The target is a bacterial BspA family leucine-rich repeat surface protein.

Target sequence: MKYQPKNTIELEVLLSDESIYLGDIDTSLITDMSCLFANDIGAKCPNRKDFSGISSWDVSKVTDMSHMFEHCYVFNENISVWDVSFVKNMERMFDECNFFAQDISSWDVSGCENMSGMFSGCYAFNQPLNSWNMGKVRDMSDMFSTAETFN

Starting minibinder sequence: SMNDLRKRLIALYARTLKKAAKAVEELRKSKKMSKKEKDKEKAYLRYVIRMLIKKTGESLAIEGYFDDDQRKKLKGIRKKAKKLLAKLEKVN

Modelled complex:
């Protein structure tokens, strides 16, 4: 791997350039991935379309993935192999990932405390999650909200 | 180079500040938005501006990563973002 960012800011510096292959990044030191790819007016790489290589990321020390792929409309990479067992917050992690359909039923979410809006607007998501132990989740509001908004 | 990438991130923060400032001014002047619509947009802008303040603060906390010119730009952006947040909170 060509890069080993020591913290989230150094990681975000790399992510500002979509030409950097995500599989070249050693993420093993990162503990906070909140908003990492969030596609809003503050996006580090607006409308990123290439997420290839992200499946190789070591996320085993990450505790916060809230908003990580918020408004990443085309995101659908296979992240089923990720060890998310230390993640406490998945609020809006896939909010408006309209094509996200990956089977993440194997994830150990038993330590997760917040899943509010996690799959809001995930119109393609249809994976059974009955294997998930949600015993520590304190907020599941709008987890699967699909309400349309008209202007 | 890594230095070019650091400059790129700072430029994105500056663009975020500019876009947020424009959006705050448009919200303040709006006569056509309902109170509910204004409250929703205000909450969104608050989130964006607070995130910008957080990220510039975290950037400044990293010893030796950003050079003196980059740190000066980060401090300027952070100061302006804090003023913009105060301005946003006065929008009814």

Every structure and every effect on binding described here is a computational prediction, not a measurement.

The first design carries R6W, in helix 1 of the binder, where the arginine rests against target V13. In silico it underperforms the starting sequence by a wide margin. The variant cannot be placed on the target with confidence, so the contacts of the tryptophan are unknown. A rigid indole may not fit where the slender, flexible stem of arginine lies. The starting sequence remains the working design.

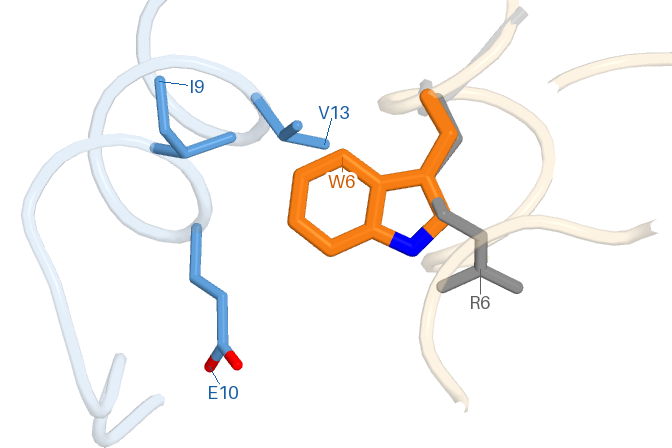
R6W overlaid on the earlier pose near target I9, E10 and V13, with the old side chain in gray, the new one in orange and target residues in blue. Only one of the repeated predictions is pictured each time, with dashes for its possible hydrogen bonds; the text counts only contacts that most of the models share.

F66I alters a loop residue beyond binder helix 2, whose ring lies against target I9. This design greatly underperforms the working design in silico and is dropped. No reliable binding mode emerges. Both side chains are hydrophobic, which suggests that the position depends on the reach or flat shape of the ring, either to cover I9 or to support the loop.

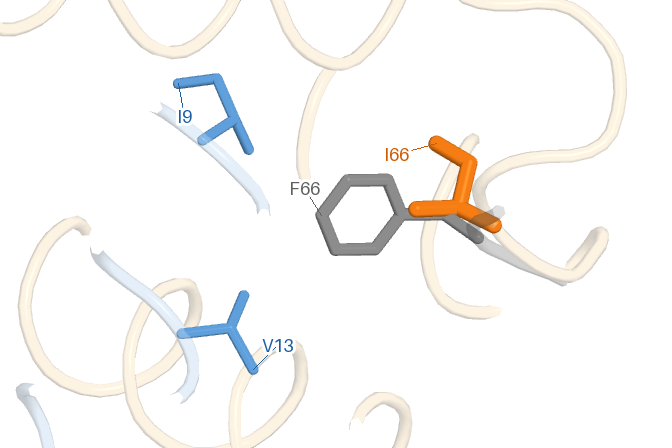
F66I overlaid on the earlier pose, with target I9 and V13.

In binder helix 2, Y47I replaces a tyrosine that contacts target C35. The result underperforms heavily in silico and is not kept. The isoleucine meets target H67 instead, and contacts shift across the interface: binder K19, Y44 and K54 pick up target C45, H71 and S34, respectively, while binder L12, T16 and I62 let go of target K44, G42 and N7. Isoleucine branches at its β carbon, and that bulk beside the backbone may alter how the helix sits on the target.

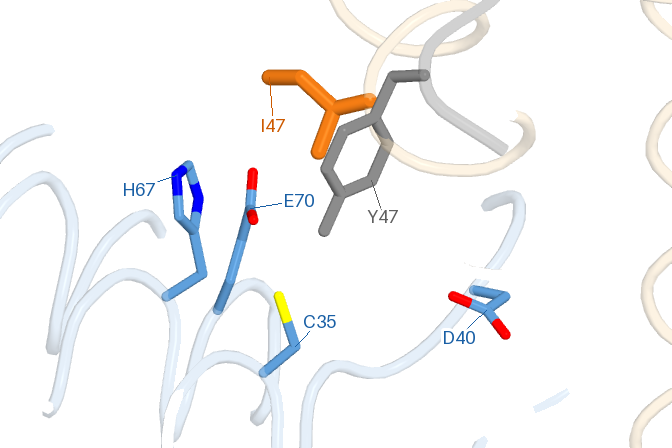
Y47I with target C35, D40, H67 and E70.

M2Q lies near the start of binder helix 1, where the methionine leans on target L14. The design underperforms in silico, so methionine stays. Glutamine only grazes target Y3, V13 and L14. Although similar in length, it ends in a polar amide, probably a poorer partner for the leucine than the thioether of methionine.

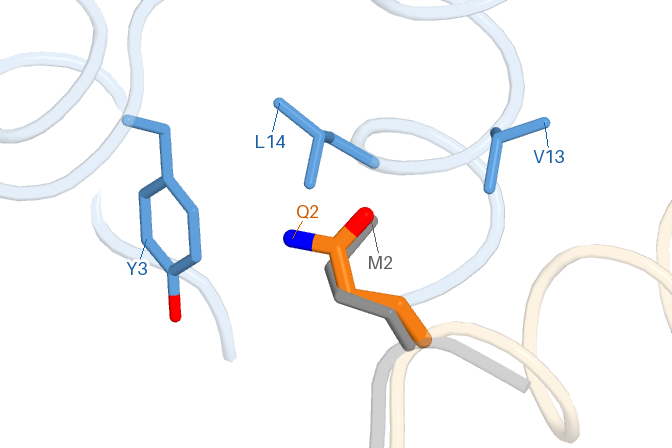
M2Q with target Y3, V13 and L14.

S59A removes the hydroxyl from a serine in binder helix 2 that only brushes target I9. This variant outperforms the working design in silico and takes its place. The alanine now sits against I9. A methyl group likely suits that nonpolar neighbor better than a hydroxyl does, and the stronger helical preference of alanine may also help.

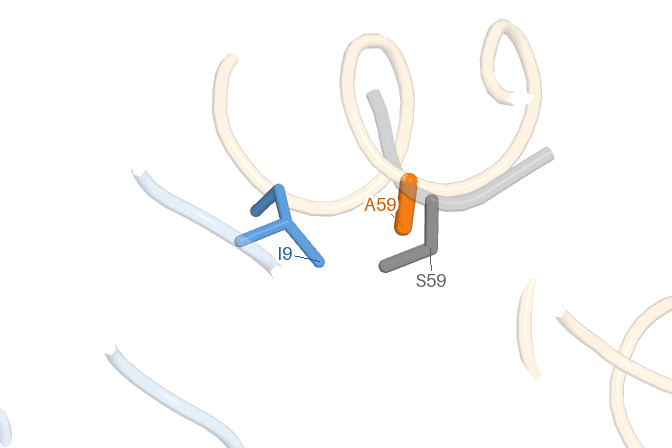
S59A beside target I9.

On the S59A background, L9V shortens a leucine in binder helix 1 that contacts target E12 and V13. It underperforms by a large margin in silico, and leucine is retained. Valine keeps V13 but no longer reaches E12, while binder R8 and V48 lose their packing against target S16 and I41, respectively. The length of leucine appears to be needed to seat the binder against this target helix.

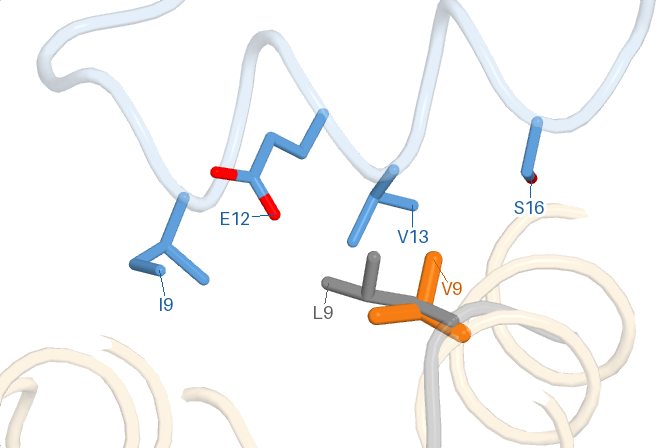
L9V with target I9, E12, V13 and S16.

I62A trims a binder loop residue that touches target N7 and I9. In silico, the design severely underperforms the working design and is set aside. The predicted complex is too uncertain for contacts to be read. A plausible explanation is that a lone methyl group leaves a gap in the nonpolar cover around target I9.

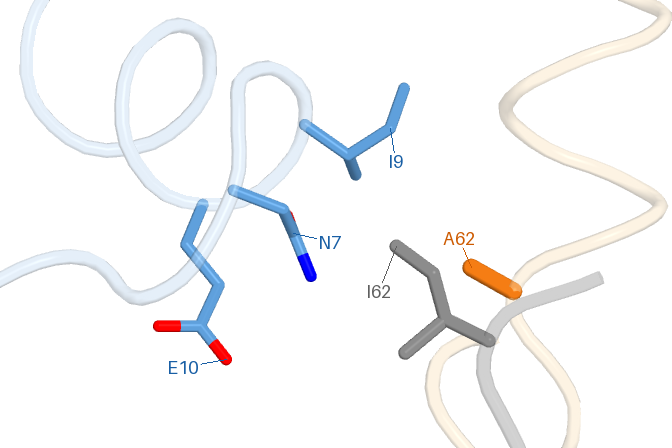
I62A with target N7, I9 and E10.

L5I exchanges a leucine in binder helix 1 for its isomer. The leucine lies against target V13 and D17, and its backbone forms a hydrogen bond with target S16. This design strongly underperforms in silico and is not carried forward. It yields no dependable placement on the target. Since size and hydrophobicity hardly differ, β-branching is the likely cause, through crowding near the backbone or a less stable helix.

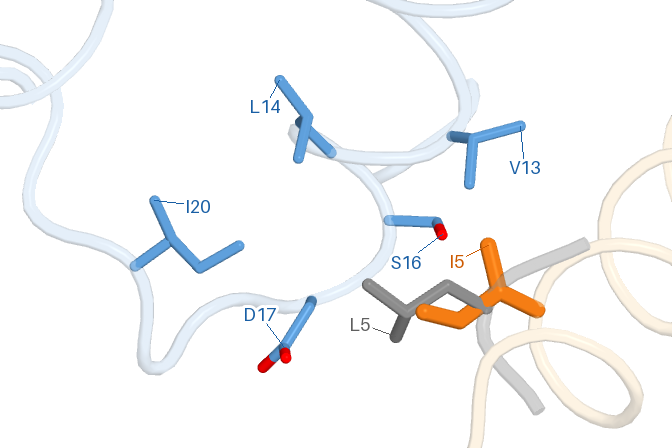
L5I with target V13, L14, S16, D17 and I20.

L5A cuts the same binder leucine back to a methyl group, removing most of the side chain that meets target V13 and D17. The design performs about as well as the working design in silico, and leucine stays. Alanine preserves the V13 contact and the backbone hydrogen bond to target S16 but gives up D17, and binder A59 slips off target I9. Bulk at position 5 therefore seems dispensable.

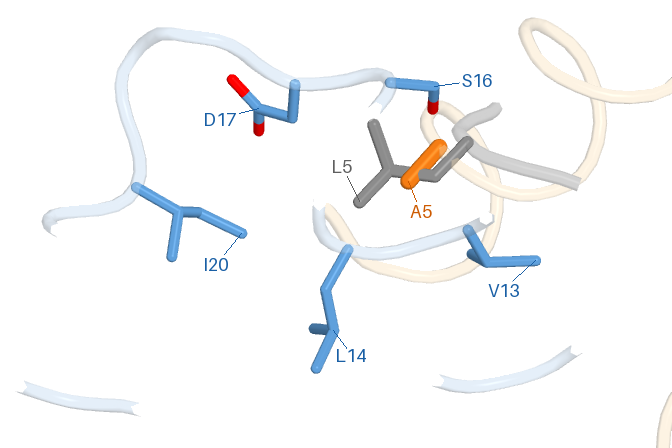
L5A with target V13, L14, S16, D17 and I20.

With L5M, a longer, unbranched side chain takes the place of the binder leucine next to target V13 and D17. The two designs are roughly level in silico, so the change is not adopted. Methionine keeps the contacts of leucine and extends to target L14 and I20, without evident benefit. Taken together, the changes at this position suggest that it tolerates a range of sizes but not a branch next to the backbone.

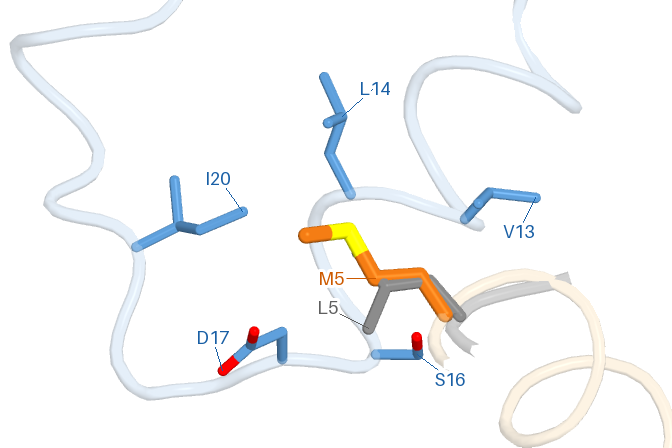
L5M with target V13, L14, S16, D17 and I20.

A59M enlarges the alanine in binder helix 2 that sits against target I9. It underperforms the working design in silico, and alanine is kept. Methionine still touches I9, binder L12 and Y44 gain contacts with target S16 and H71, and binder E58 moves away from the like-charged target D32. These seemingly favorable shifts do not explain the result, although the space beside I9 may simply suit a small nonpolar residue best.

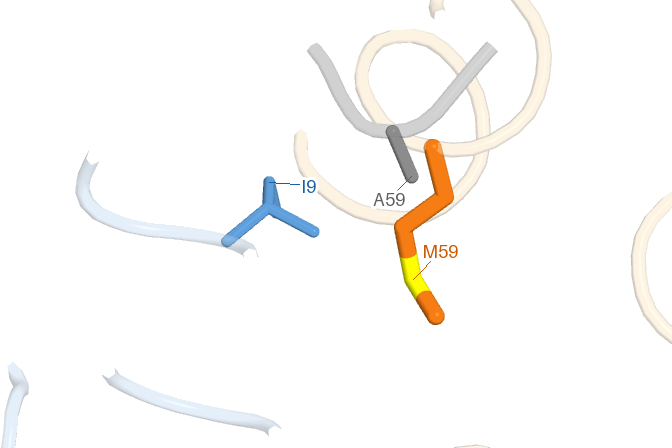
A59M beside target I9.

K19L removes a positive charge from binder helix 1, where the lysine lies along target I41. In silico this change outperforms the working design, which now becomes K19L/S59A. Leucine contacts the same isoleucine. Elsewhere, binder L12 gains target P46, binder Y13 loses a hydrogen bond to target E12, and binder A59 loses its contact with target I9. The advantage probably comes from giving I41 a fully hydrophobic partner, with no charged tip to keep solvated.

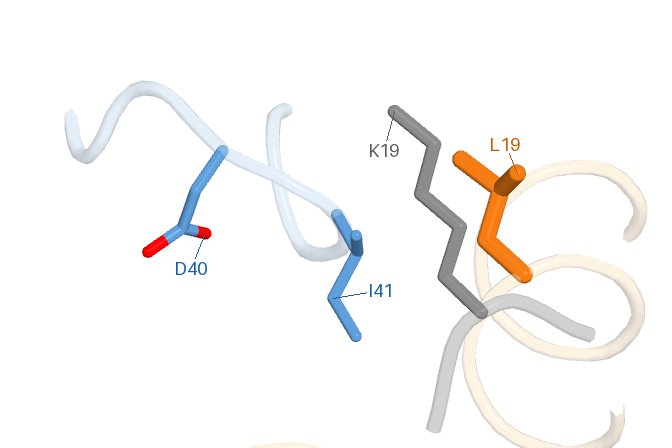
K19L with target D40 and I41.

I62V shortens by a single carbon the binder loop isoleucine, which in the working design contacts target I9. The variant underperforms sharply in silico and is discarded. Valine still reaches I9, and binder Y13 and A59 recover their contacts with target E12 and I9, but binder L5 and K55 lose packing against target L14 and I9. Together with I62A, this suggests that the full volume of isoleucine is needed here, though the contacts alone do not account for so large an effect.

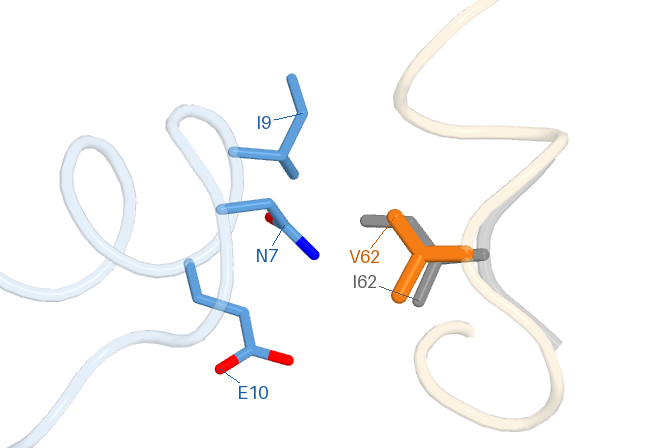
I62V with target N7, I9 and E10.

In binder helix 1, T16K replaces a threonine that fits against target I41 and G42 and hydrogen bonds to the I41 backbone. The design is about on par with the working design in silico, and threonine remains. Lysine trades those contacts for a salt bridge with target D40. Binder L5, R8 and Y13 gain polar interactions with target S16, D17 and E12, respectively, whereas binder L9 and L12 lose target K44, and L12 also loses target P46. The polar gains may roughly offset the lost packing.

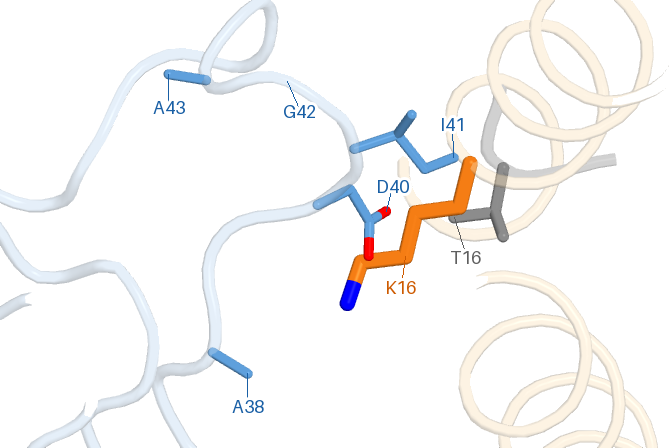
T16K with target A38, D40, I41, G42 and A43.

K55R keeps the charge of a lysine in binder helix 2 that lies against target I9 and E12 and forms a salt bridge with the latter. The arginine variant outperforms in silico, making K19L/K55R/S59A the working design. Arginine pairs with both target E12 and D32, hydrogen bonds to the side chain and backbone of target S34, and rests on target T8 and I9. Further away, binder Y13 regains its hydrogen bond to target E12, binder R15 engages target P46 and the D40 backbone, and binder L5 loses target L14. The broad guanidinium group likely helps by linking acidic and polar groups that a single amine cannot reach at once.

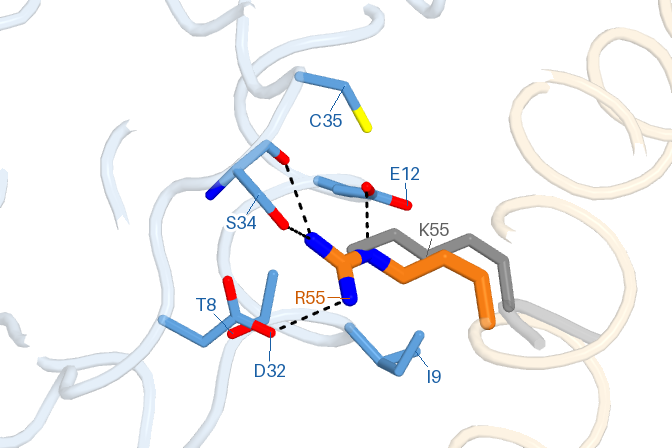
K55R with target T8, I9, E12, D32, S34 and C35.

E58Y replaces a glutamate in binder helix 2 that touches target I9 and lies near target D32, which is also negative. Relative to the working design it underperforms in silico, and glutamate is retained. Tyrosine keeps the I9 contact and hydrogen bonds to D32. However, binder R55 now approaches the positively charged target K44, and binder L12, Y13 and R15 lose their contacts with target P46, K44 and the D40 backbone, respectively. Relieving the local repulsion with a bulky ring may thus cost more along helix 1 than it returns.

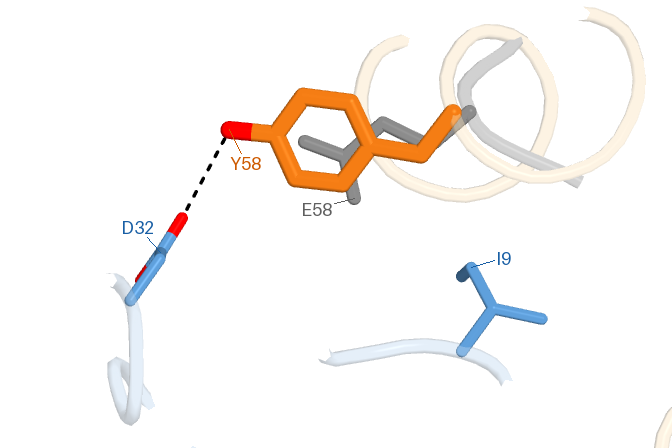
E58Y with target I9 and D32.

Y47Q puts a flexible amide in binder helix 2, in place of a tyrosine that now contacts target C35 and H67. In silico there is little difference from the working design, which is left as it is. Glutamine holds on to H67 alone. Losing C35 is apparently tolerable, so the earlier result for Y47I more likely reflects the shape of isoleucine, although that change was made on a different background.

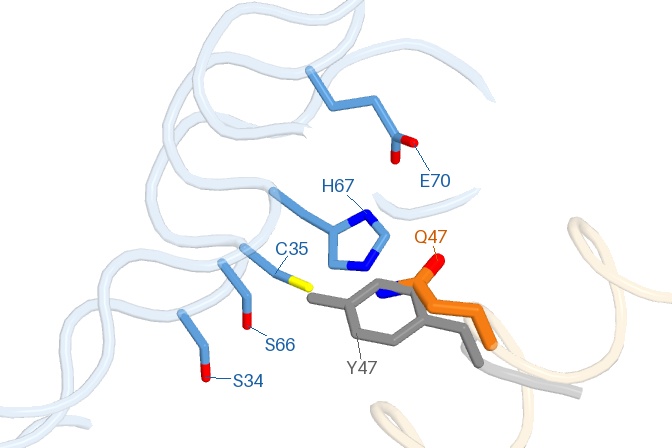
Y47Q with target S34, C35, S66, H67 and E70.

Y47R introduces a positive charge at the same binder position, again removing the ring that lies against target C35 and H67. It roughly matches the working design in silico and is not adopted. Arginine keeps both contacts and adds salt bridges to target D40 and E70. Binder V48 also gains target D40, and the backbone of binder L5 bonds to target S16, but binder L9 and Y13 lose target K44 and binder L12 loses target P46. As with T16K, new charge pairing seems to be balanced by weaker packing on this target loop.

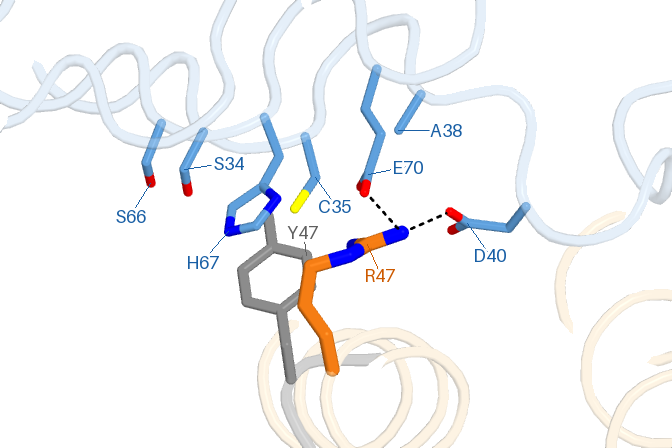
Y47R with target S34, C35, A38, D40, S66, H67 and E70.

The best design overall is K19L/K55R/S59A. It far outperforms the starting sequence in silico, and its interface is predicted with confidence.

Final sequence: SMNDLRKRLIALYARTLKLAAKAVEELRKSKKMSKKEKDKEKAYLRYVIRMLIKRTGEALAIEGYFDDDQRKKLKGIRKKAKKLLAKLEKVN

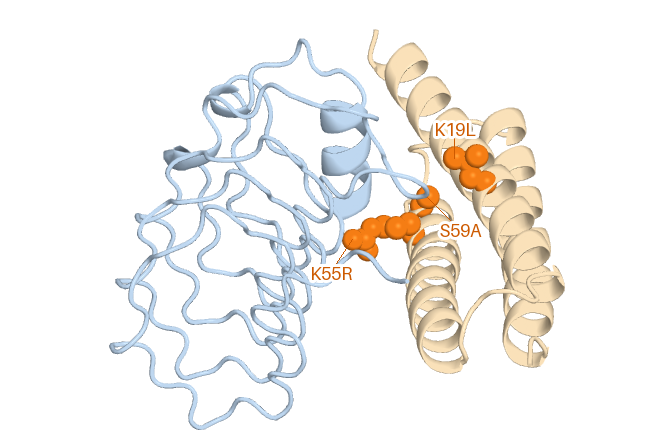
The whole final complex, with the target in pale blue, the binder in pale orange and the side chains changed by K19L/K55R/S59A as orange spheres.

Against this target, the predictions favor a binder that closely covers the hydrophobic helix face formed by target I9, V13 and L14. Around target I9, they favor an aromatic ring at binder position 66, a full isoleucine at 62 and a small alanine at 59. Along target V13 and L14, they favor leucine at binder position 9, methionine at 2 and arginine over tryptophan at 6. A second nonpolar site, I41 in a target loop, is met by binder T16, V48 and position 19, where leucine is preferred to lysine. The main polar anchor is arginine at binder position 55, which spans target E12, D32 and S34.

Other binder positions allow some choice: leucine, alanine or methionine at 5, threonine or lysine at 16, and tyrosine, glutamine or arginine at 47. The predictions disfavor the β-branched replacements tried at binder positions 5, 9, 47 and 66, a shorter side chain at 62, a polar amide at 2, and bulky replacements at 58 and 59. Extra salt bridges or hydrogen bonds bring no predicted gain in binding when they come at the expense of packing against target K44 and P46.